# Designing a nanobody against a betaproteobacterial DNA-binding protein

One leucine of the target, a DNA-binding protein from Betaproteobacteria, offered both a nonpolar side chain to lean against and a backbone open to hydrogen bonding. All structures here were computed, and each outcome was inferred from a model's rating of the interface, not measured.

Target: MPPSTMAALEKLGADLAVARLRRHESLKTWSQRLGVTVPTLLRLEAGDPGVGIGILATALWLIGRDAELSQLAAPEHDQGALDKDVRQAIALGKQRAQASAEARMNRRDKEGGEQ

Starting nanobody: QVQLVESGGGLVQAGGSLRLSCAASGRYVDLYAMGWYRQAPGKQRELVAAIGSDDSTGYGDFVKGRFTISRGNAKNTVYLQMNSLSVEDTAVYYCAAYAGLSLDDDDVTPEAFTYWGQGTQVTVSS

Co-folded model of the target and the binder:
């Protein structure tokens, strides 16, 4: 697993622990609400990648953040795929590339999200 | 996330006293339970004392009133006051931290502690 992904999981686990403590929940009471053992909760809060995604989703639900989970890979926010579509359009056409495609994208970006 | 720095170790005569300090740095360190473990050569780490984020305390069986853990006013520092020291207390003392609310309701085992200091040597001479 990439080092940056490991670090992200470790940060996420630590942030979940803080969220639990700010709600005055012990490891025992929180693990009961999650339906897991205390050792499993400790692994979650350490960012252990072997903890099931359903446990992570439930923890996010307990702190009111599960709606963000459904948006993480939303196609409309996938800039890598959008950039590839633009490069393919340039490569296929003559370069009427020319600025007209870029101008249209710039105009739509201004109206659709980025101003 | 959390860094721990111990201080206050050294050489002391049997029957003497010593105070260890542990300073924690990082985000939300005041919410963490903190504690002290010790390890003599060839032995496993053993709990000396722990203090929950709610200031509840717990001690290893061998301490029996000789040591006292406390948290400083800023809550990012814990102290271990060690009295009536004997040669058997000679060890490396480690500060440790984990996300624990109360020691009465939480399991205080080495596996719970996510962050560890580098250790400070305590040597008790006869």
């Amino acid at each position: 697993m990439p080092p940056s992904t490991m670090a992200a999981l470790e940060k996420l686990g630590a942030d979940l622990a803080v969220a639990r403590l700010r709600r005055h929940e012990s490891l025992k009471t929180w693990s009961q609400r999650l339906g897991v053992t205390v050792p499993t909760l400790l692994r979650l809060e350490a960012g252990d990648p072997g903890v099931g995604i359903g446990i992570l989703a439930t923890a996010l639900w307990l702190i009111g953040r599960d709606a963000e989970l459904s948006q993480l890979a939303a196609p409309e926010h996938d800039q890598g795929a959008l950039d590839k579509d633009v490069r393919q359009a340039i490569a296929l056409g003559k370069q009427r590339a020319q600025a007209s495609a870029e101008a249209r994208m710039n105009r739509r970006d201004k109206e659709g999200g980025e101003q | 996330q959390v860094q721990l720095v111990e201080s206050g170790g050294g050489l002391v005569q049997a029957g003497g006293s010593l105070r260890l300090s542990c300073a924690a740095s990082g985000r939300y360190v005041d919410l963490y339970a903190m504690g002290w473990y010790r390890q003599a050569p060839g032995k496993q780490r053993e709990l000396v004392a722990a203090i929950g984020s709610d200031d509840s305390t717990g001690y290893g069986d061998f301490v029996k009133g000789r040591f006292t853990i406390s948290r400083g006013n800023a809550k990012n520092t814990v102290y271990l006051q060690m009295n009536s020291l004997s040669v058997e207390d000679t060890a490396v003392y480690y500060c440790a931290a984990y996300a624990g609310l109360s020691l009465d309701d939480d399991d205080v085992t080495p596996e719970a502690f996510t962050y560890w200091g580098q250790g400070t040597q305590v040597t008790v001479s006869s």

Numbering ran sequentially along each chain, without an antibody scheme. That leucine, target L27, lay against binder Y98 and shared a backbone hydrogen bond with binder D106. Also in CDR3, A99 made a backbone hydrogen bond to target R20, and L101 rested on target H24, E25 and S26. In CDR1, Y28 covered target V18, while R27 sat near the similarly charged target K11.

## A112S and T114A

The mutant carrying A112S and T114A in CDR3 was far inferior by the score to its parent, the starting design. Binder A112 had grazed target L42, and T114 had no stable partner. The mutant could not be placed reliably on the target, a loss those sparse contacts did not explain.

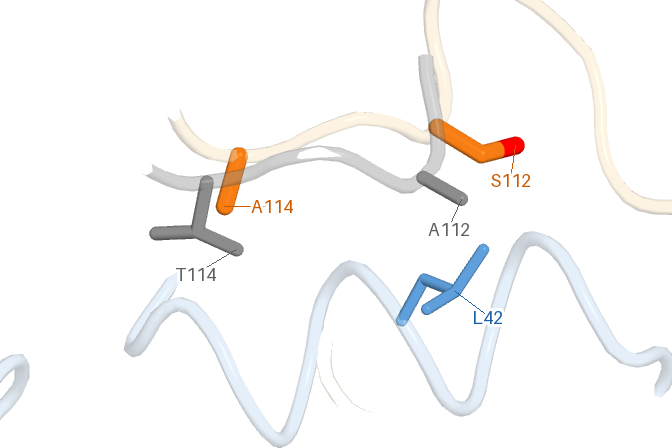
A112S and T114A near target L42, with old side chains gray, new ones orange and target residues blue. The close-ups each come from a single predicted structure, whose polar contacts are dashed; the text follows the consensus of the predictions, so the two can differ.

## Y28R

Y28R in CDR1 was predicted to diminish binding sharply. The tyrosine had lain against target V18, and the mutant had no dependable pose. A flexible, charged arginine was probably a poor substitute for an aromatic ring on that nonpolar surface.

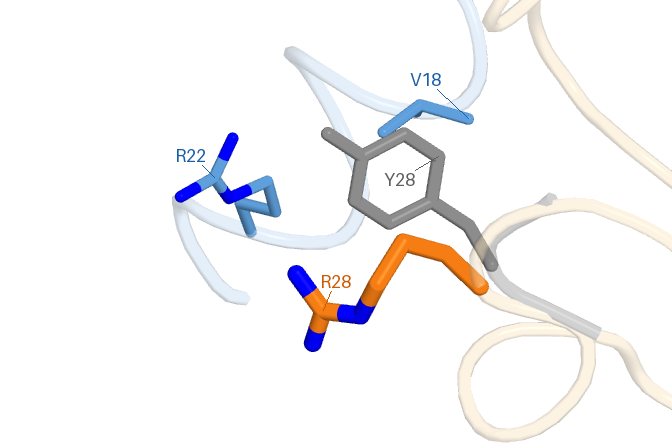
Y28R laid onto the parent's pose, with target V18 and R22.

## F113W and T114Q

Together, F113W and T114Q in CDR3 were predicted to boost binding, and this mutant became the parent. Glutamine, longer than threonine, reached target A46, whereas neither aromatic residue at binder position 113 made a lasting target contact. The extra reach may have helped, but the changes were not tested separately.

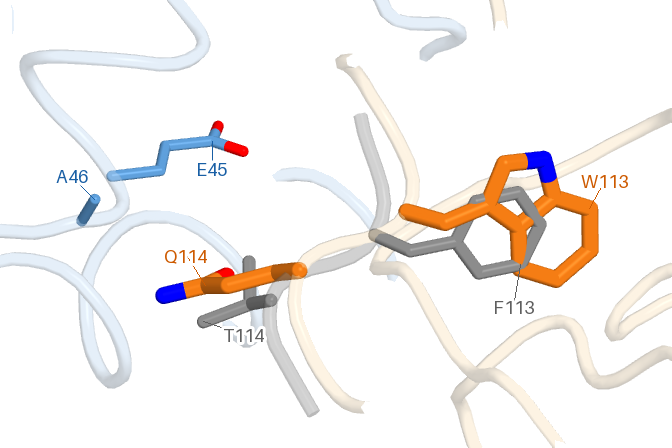
T114Q and F113W with target E45 and A46.

## D106E, V108L and A112S

The CDR3 mutant combining D106E, V108L and A112S was superior by the score and was carried forward. Binder D106 had hydrogen-bonded to the backbone of target L27. Glutamate, one methylene longer, bonded to the backbones of both L27 and K28 while lying against S26 and L27. Binder position 108 still had no steady partner, and S112 brushed target L27, V38 and L42, where alanine had rested on L42.

The pose also shifted. Binder R27 settled against target K11 and A14, Y28 gained A14, and Q1 and L101 left target A14 and E25, respectively. No single change could be credited.

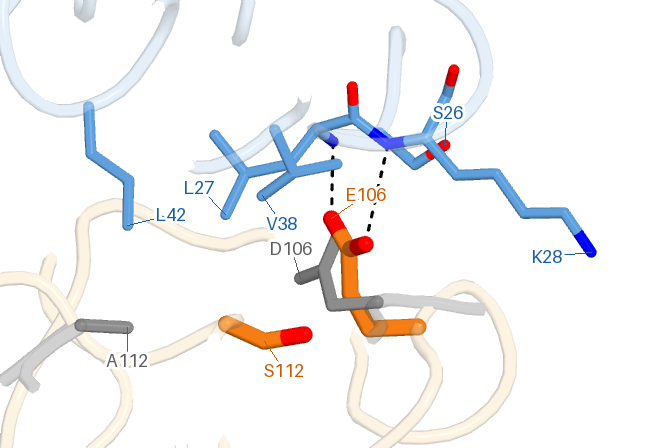
D106E and A112S with target S26, L27, K28, V38 and L42.

## E106D, S112A and Q114T

Restoring three starting residues through E106D, S112A and Q114T gave a mutant far inferior by the score. Aspartate lost the hydrogen bonds to target L27 and K28. Threonine lost the one that Q114, in the parent's shifted pose, made to the backbone of target L42. The binder moved, and CDR1 gave up its new packing. The shorter side chains at 106 and 114 plausibly could not span the same gaps.

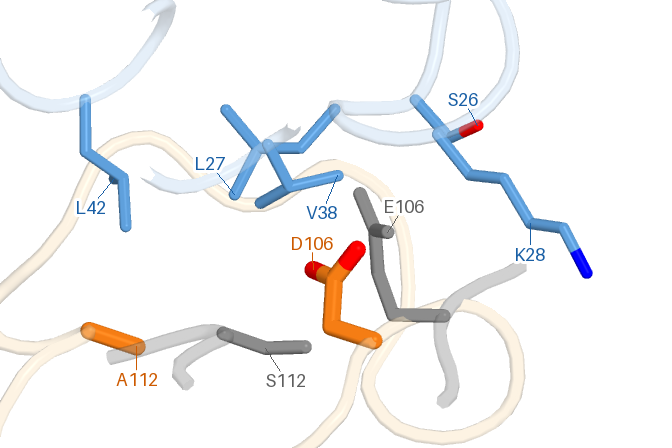
E106D and S112A with target S26, L27, K28, V38 and L42.

## L101Q and E106A

Pairing L101Q with E106A in CDR3 was predicted to diminish binding greatly. In the parent, L101 leaned on target L21 and E106 held the backbone of target L27 and K28. One change made a hydrophobic contact polar and the other deleted the carboxylate, so either could have accounted for the lack of a reliable pose.

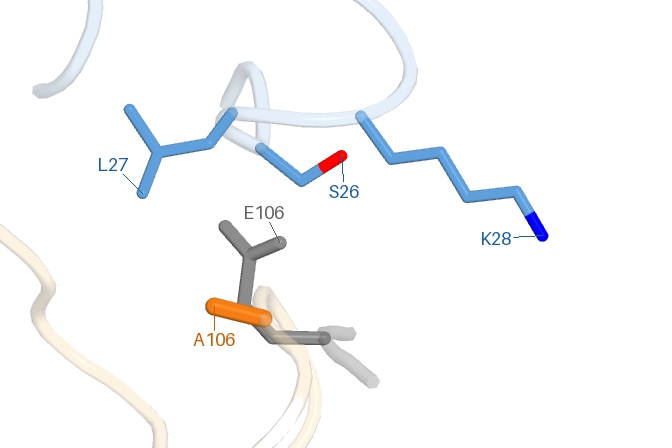
E106A with target S26, L27 and K28.

## Y28A, A99G and E111Y

With Y28A, A99G and E111Y, the design was far inferior by the score and had no convincing placement. Binder Y28 had covered target A14 and V18 and hydrogen-bonded to D15, roles alanine was ill equipped to fill. In CDR3, glycine may have loosened the backbone that bonded to target R20, while tyrosine added bulk where E111 had skimmed target V38, P39 and L42. Their effects could not be separated.

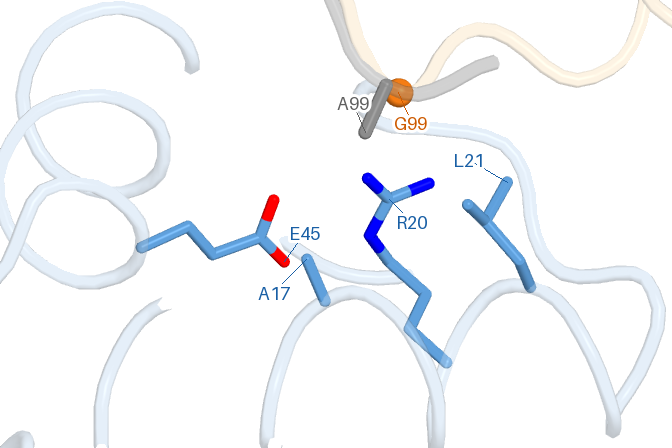
A99G with target A17, R20, L21 and E45.

## Q114L

The single change Q114L was predicted to diminish binding severely. Glutamine had both rested on target L42 and hydrogen-bonded to its backbone. Leucine, similar in size but lacking the amide, lay against target A46 instead, and CDR1 lost its packing on target K11 and A14. This suggested that the amide helped set the orientation of the whole binder.

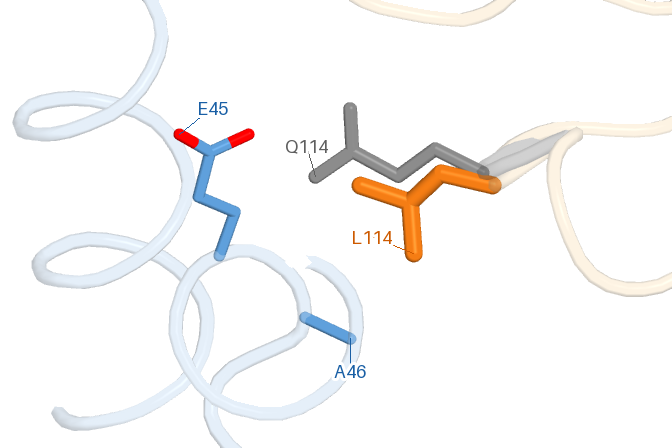
Q114L with target E45 and A46, the parent laid onto the mutant's pose.

## G100L and E111Q

By the score, the CDR3 mutant G100L with E111Q was far inferior. Binder G100 had only grazed target L21, and E111 had lightly touched target V38, P39 and L42. Such faint contacts did not explain why no reliable pose emerged, although replacing glycine may have strained the loop, or the lost charge may have mattered.

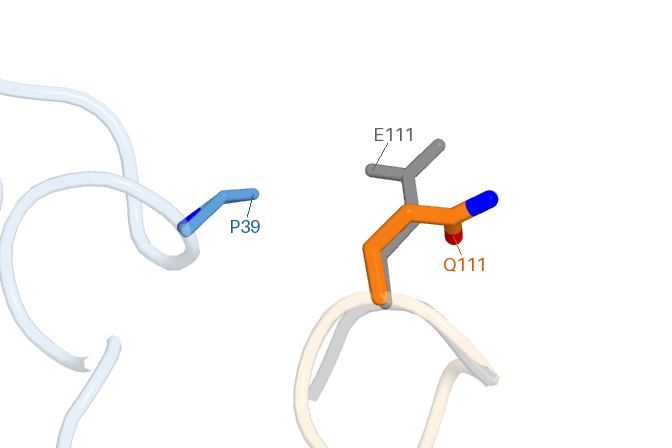
E111Q laid onto the parent's pose, with target P39.

## Y115F

Y115F, at the end of CDR3, left predicted binding about the same, and the parent was kept. Phenylalanine sat more snugly on target A46, and binder Q1 gained a hydrogen bond to that residue's backbone. The tyrosine hydroxyl appeared dispensable, and the added contacts brought no clear benefit.

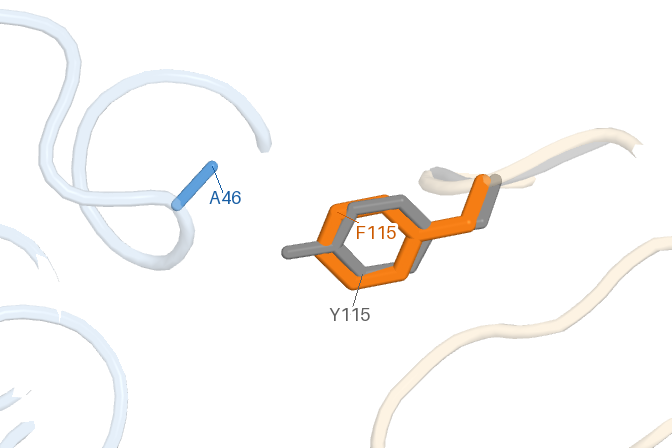
Y115F with target A46.

## Y28D

Y28D was predicted to diminish binding steeply, and the mutant's placement was uncertain. It removed the ring from target A14 and V18 and put a carboxylate where tyrosine had hydrogen-bonded to the acidic target D15. Since arginine had also fared badly here, loss of the ring was a likelier common cause than the sign of the charge.

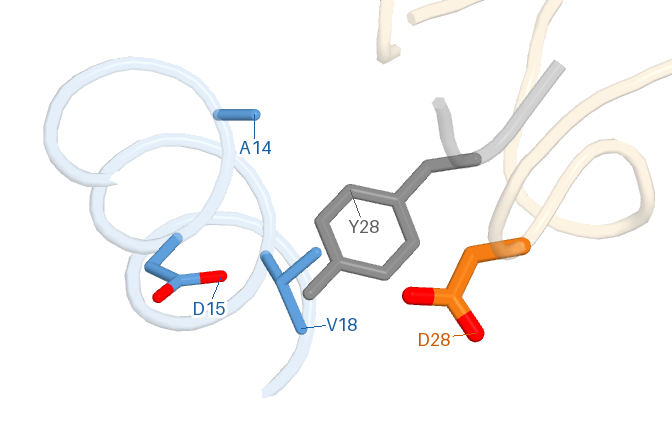
Y28D with target A14, D15 and V18.

## S112G

The S112G mutant was roughly level with the parent by the score and was not adopted. Glycine brushed target L27, V38 and L42 just as serine had, suggesting that the serine hydroxyl contributed little.

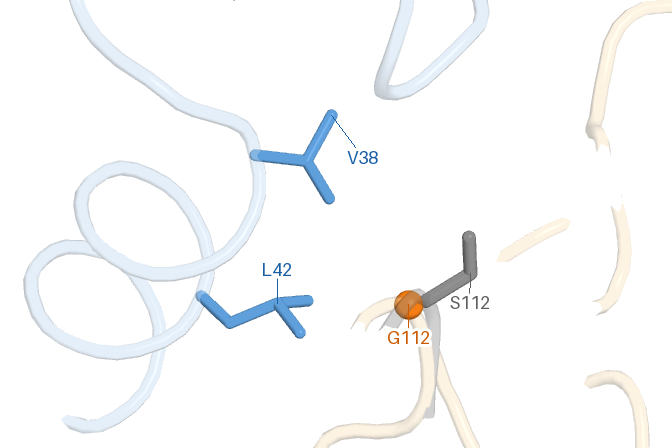
S112G with target V38 and L42.

## L101I

With L101I, predicted binding was essentially unchanged, so leucine stayed. Both isomers rested on target L21, a hydrophobic contact that seemed indifferent to where the side chain branched.

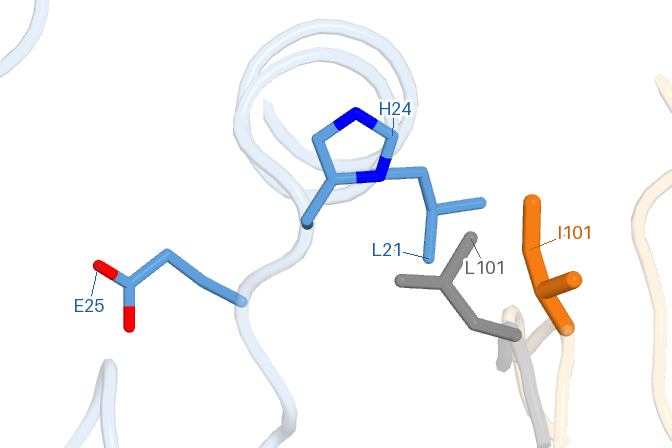
L101I with target L21, H24 and E25.

## E106D, S112T and Y115M

Combining E106D, S112T and Y115M made the design far inferior by the score. Aspartate kept the backbone hydrogen bond to target L27 but missed K28. Threonine made only glancing contacts, methionine lost the light touch on target A46, and CDR1 again lost packing on target K11 and A14. Both mutants containing E106D had now fared badly, consistent with a need for glutamate's reach, though neither isolated it.

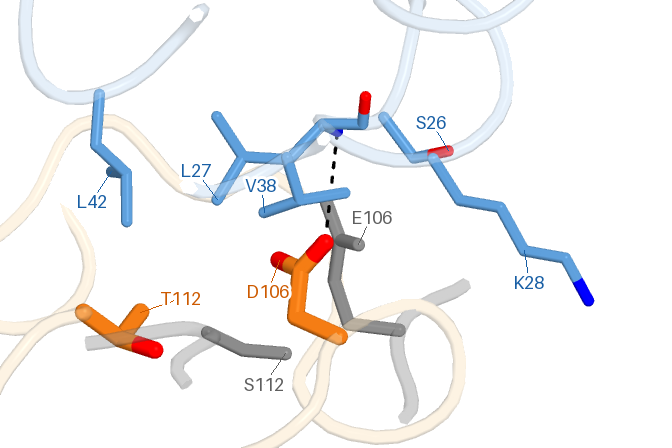
E106D and S112T with target S26, L27, K28, V38 and L42.

## L103I

L103I in CDR3 was predicted to boost binding and was kept. Neither residue made a lasting target contact, so the contacts offered no explanation. The β-branched isoleucine may have influenced the loop's shape.

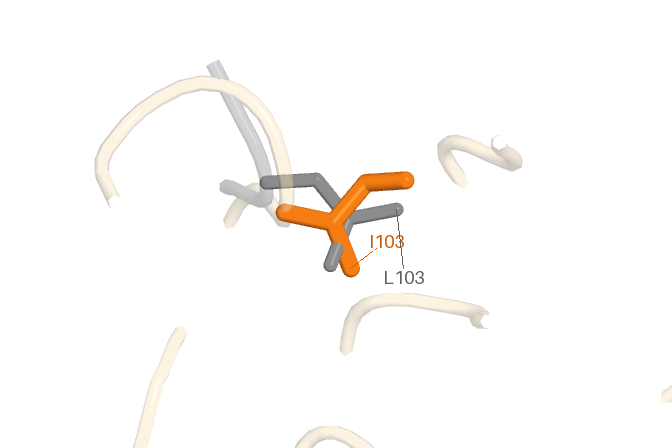
L103I, with no target residue near enough to be drawn.

## What this target wants from a binder

The L103I mutant, which also carried D106E, V108L, A112S, F113W and T114Q, was the best overall. It was far superior to the start by the score, with a confidently modelled interface.

Final nanobody: QVQLVESGGGLVQAGGSLRLSCAASGRYVDLYAMGWYRQAPGKQRELVAAIGSDDSTGYGDFVKGRFTISRGNAKNTVYLQMNSLSVEDTAVYYCAAYAGLSIDDEDLTPESWQYWGQGTQVTVSS

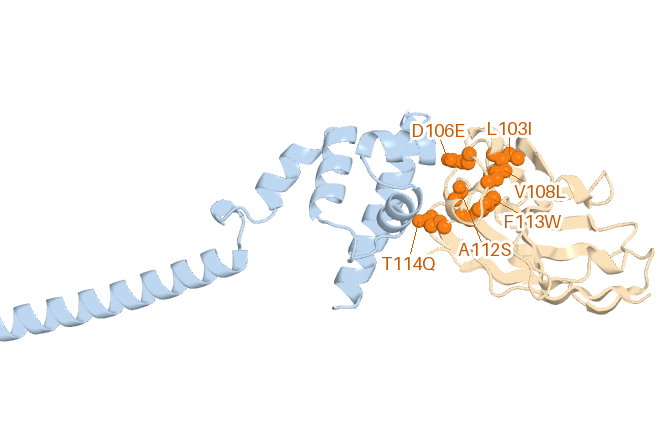
The final complex, with the target pale blue, the binder pale orange and side chains that differ from the start as orange spheres.

The predictions favored long polar side chains that reached the target's backbone: glutamate at binder position 106 for target L27 and K28, and glutamine at 114 for target L42. They also favored tyrosine at binder position 28, covering target A14 and V18 while hydrogen-bonding to D15. Single changes supported the roles of 28 and 114, whereas the case for 106 rested on combined changes.

Around these anchors, binder L31 and Y98 supplied nonpolar surface for target L21 and L27, respectively, while binder R27 lay along target K11 and A14 and binder A99 kept its backbone bond to target R20. Isoleucine was preferred to leucine at binder position 103, and conservative changes at 101, 112 and 115 were tolerated.

The predictions argued against charged replacements at binder position 28 and leucine at 114. Less directly, they discouraged shortening the side chains at 28, 106 or 114, making 101 polar, or altering A99, G100 and E111.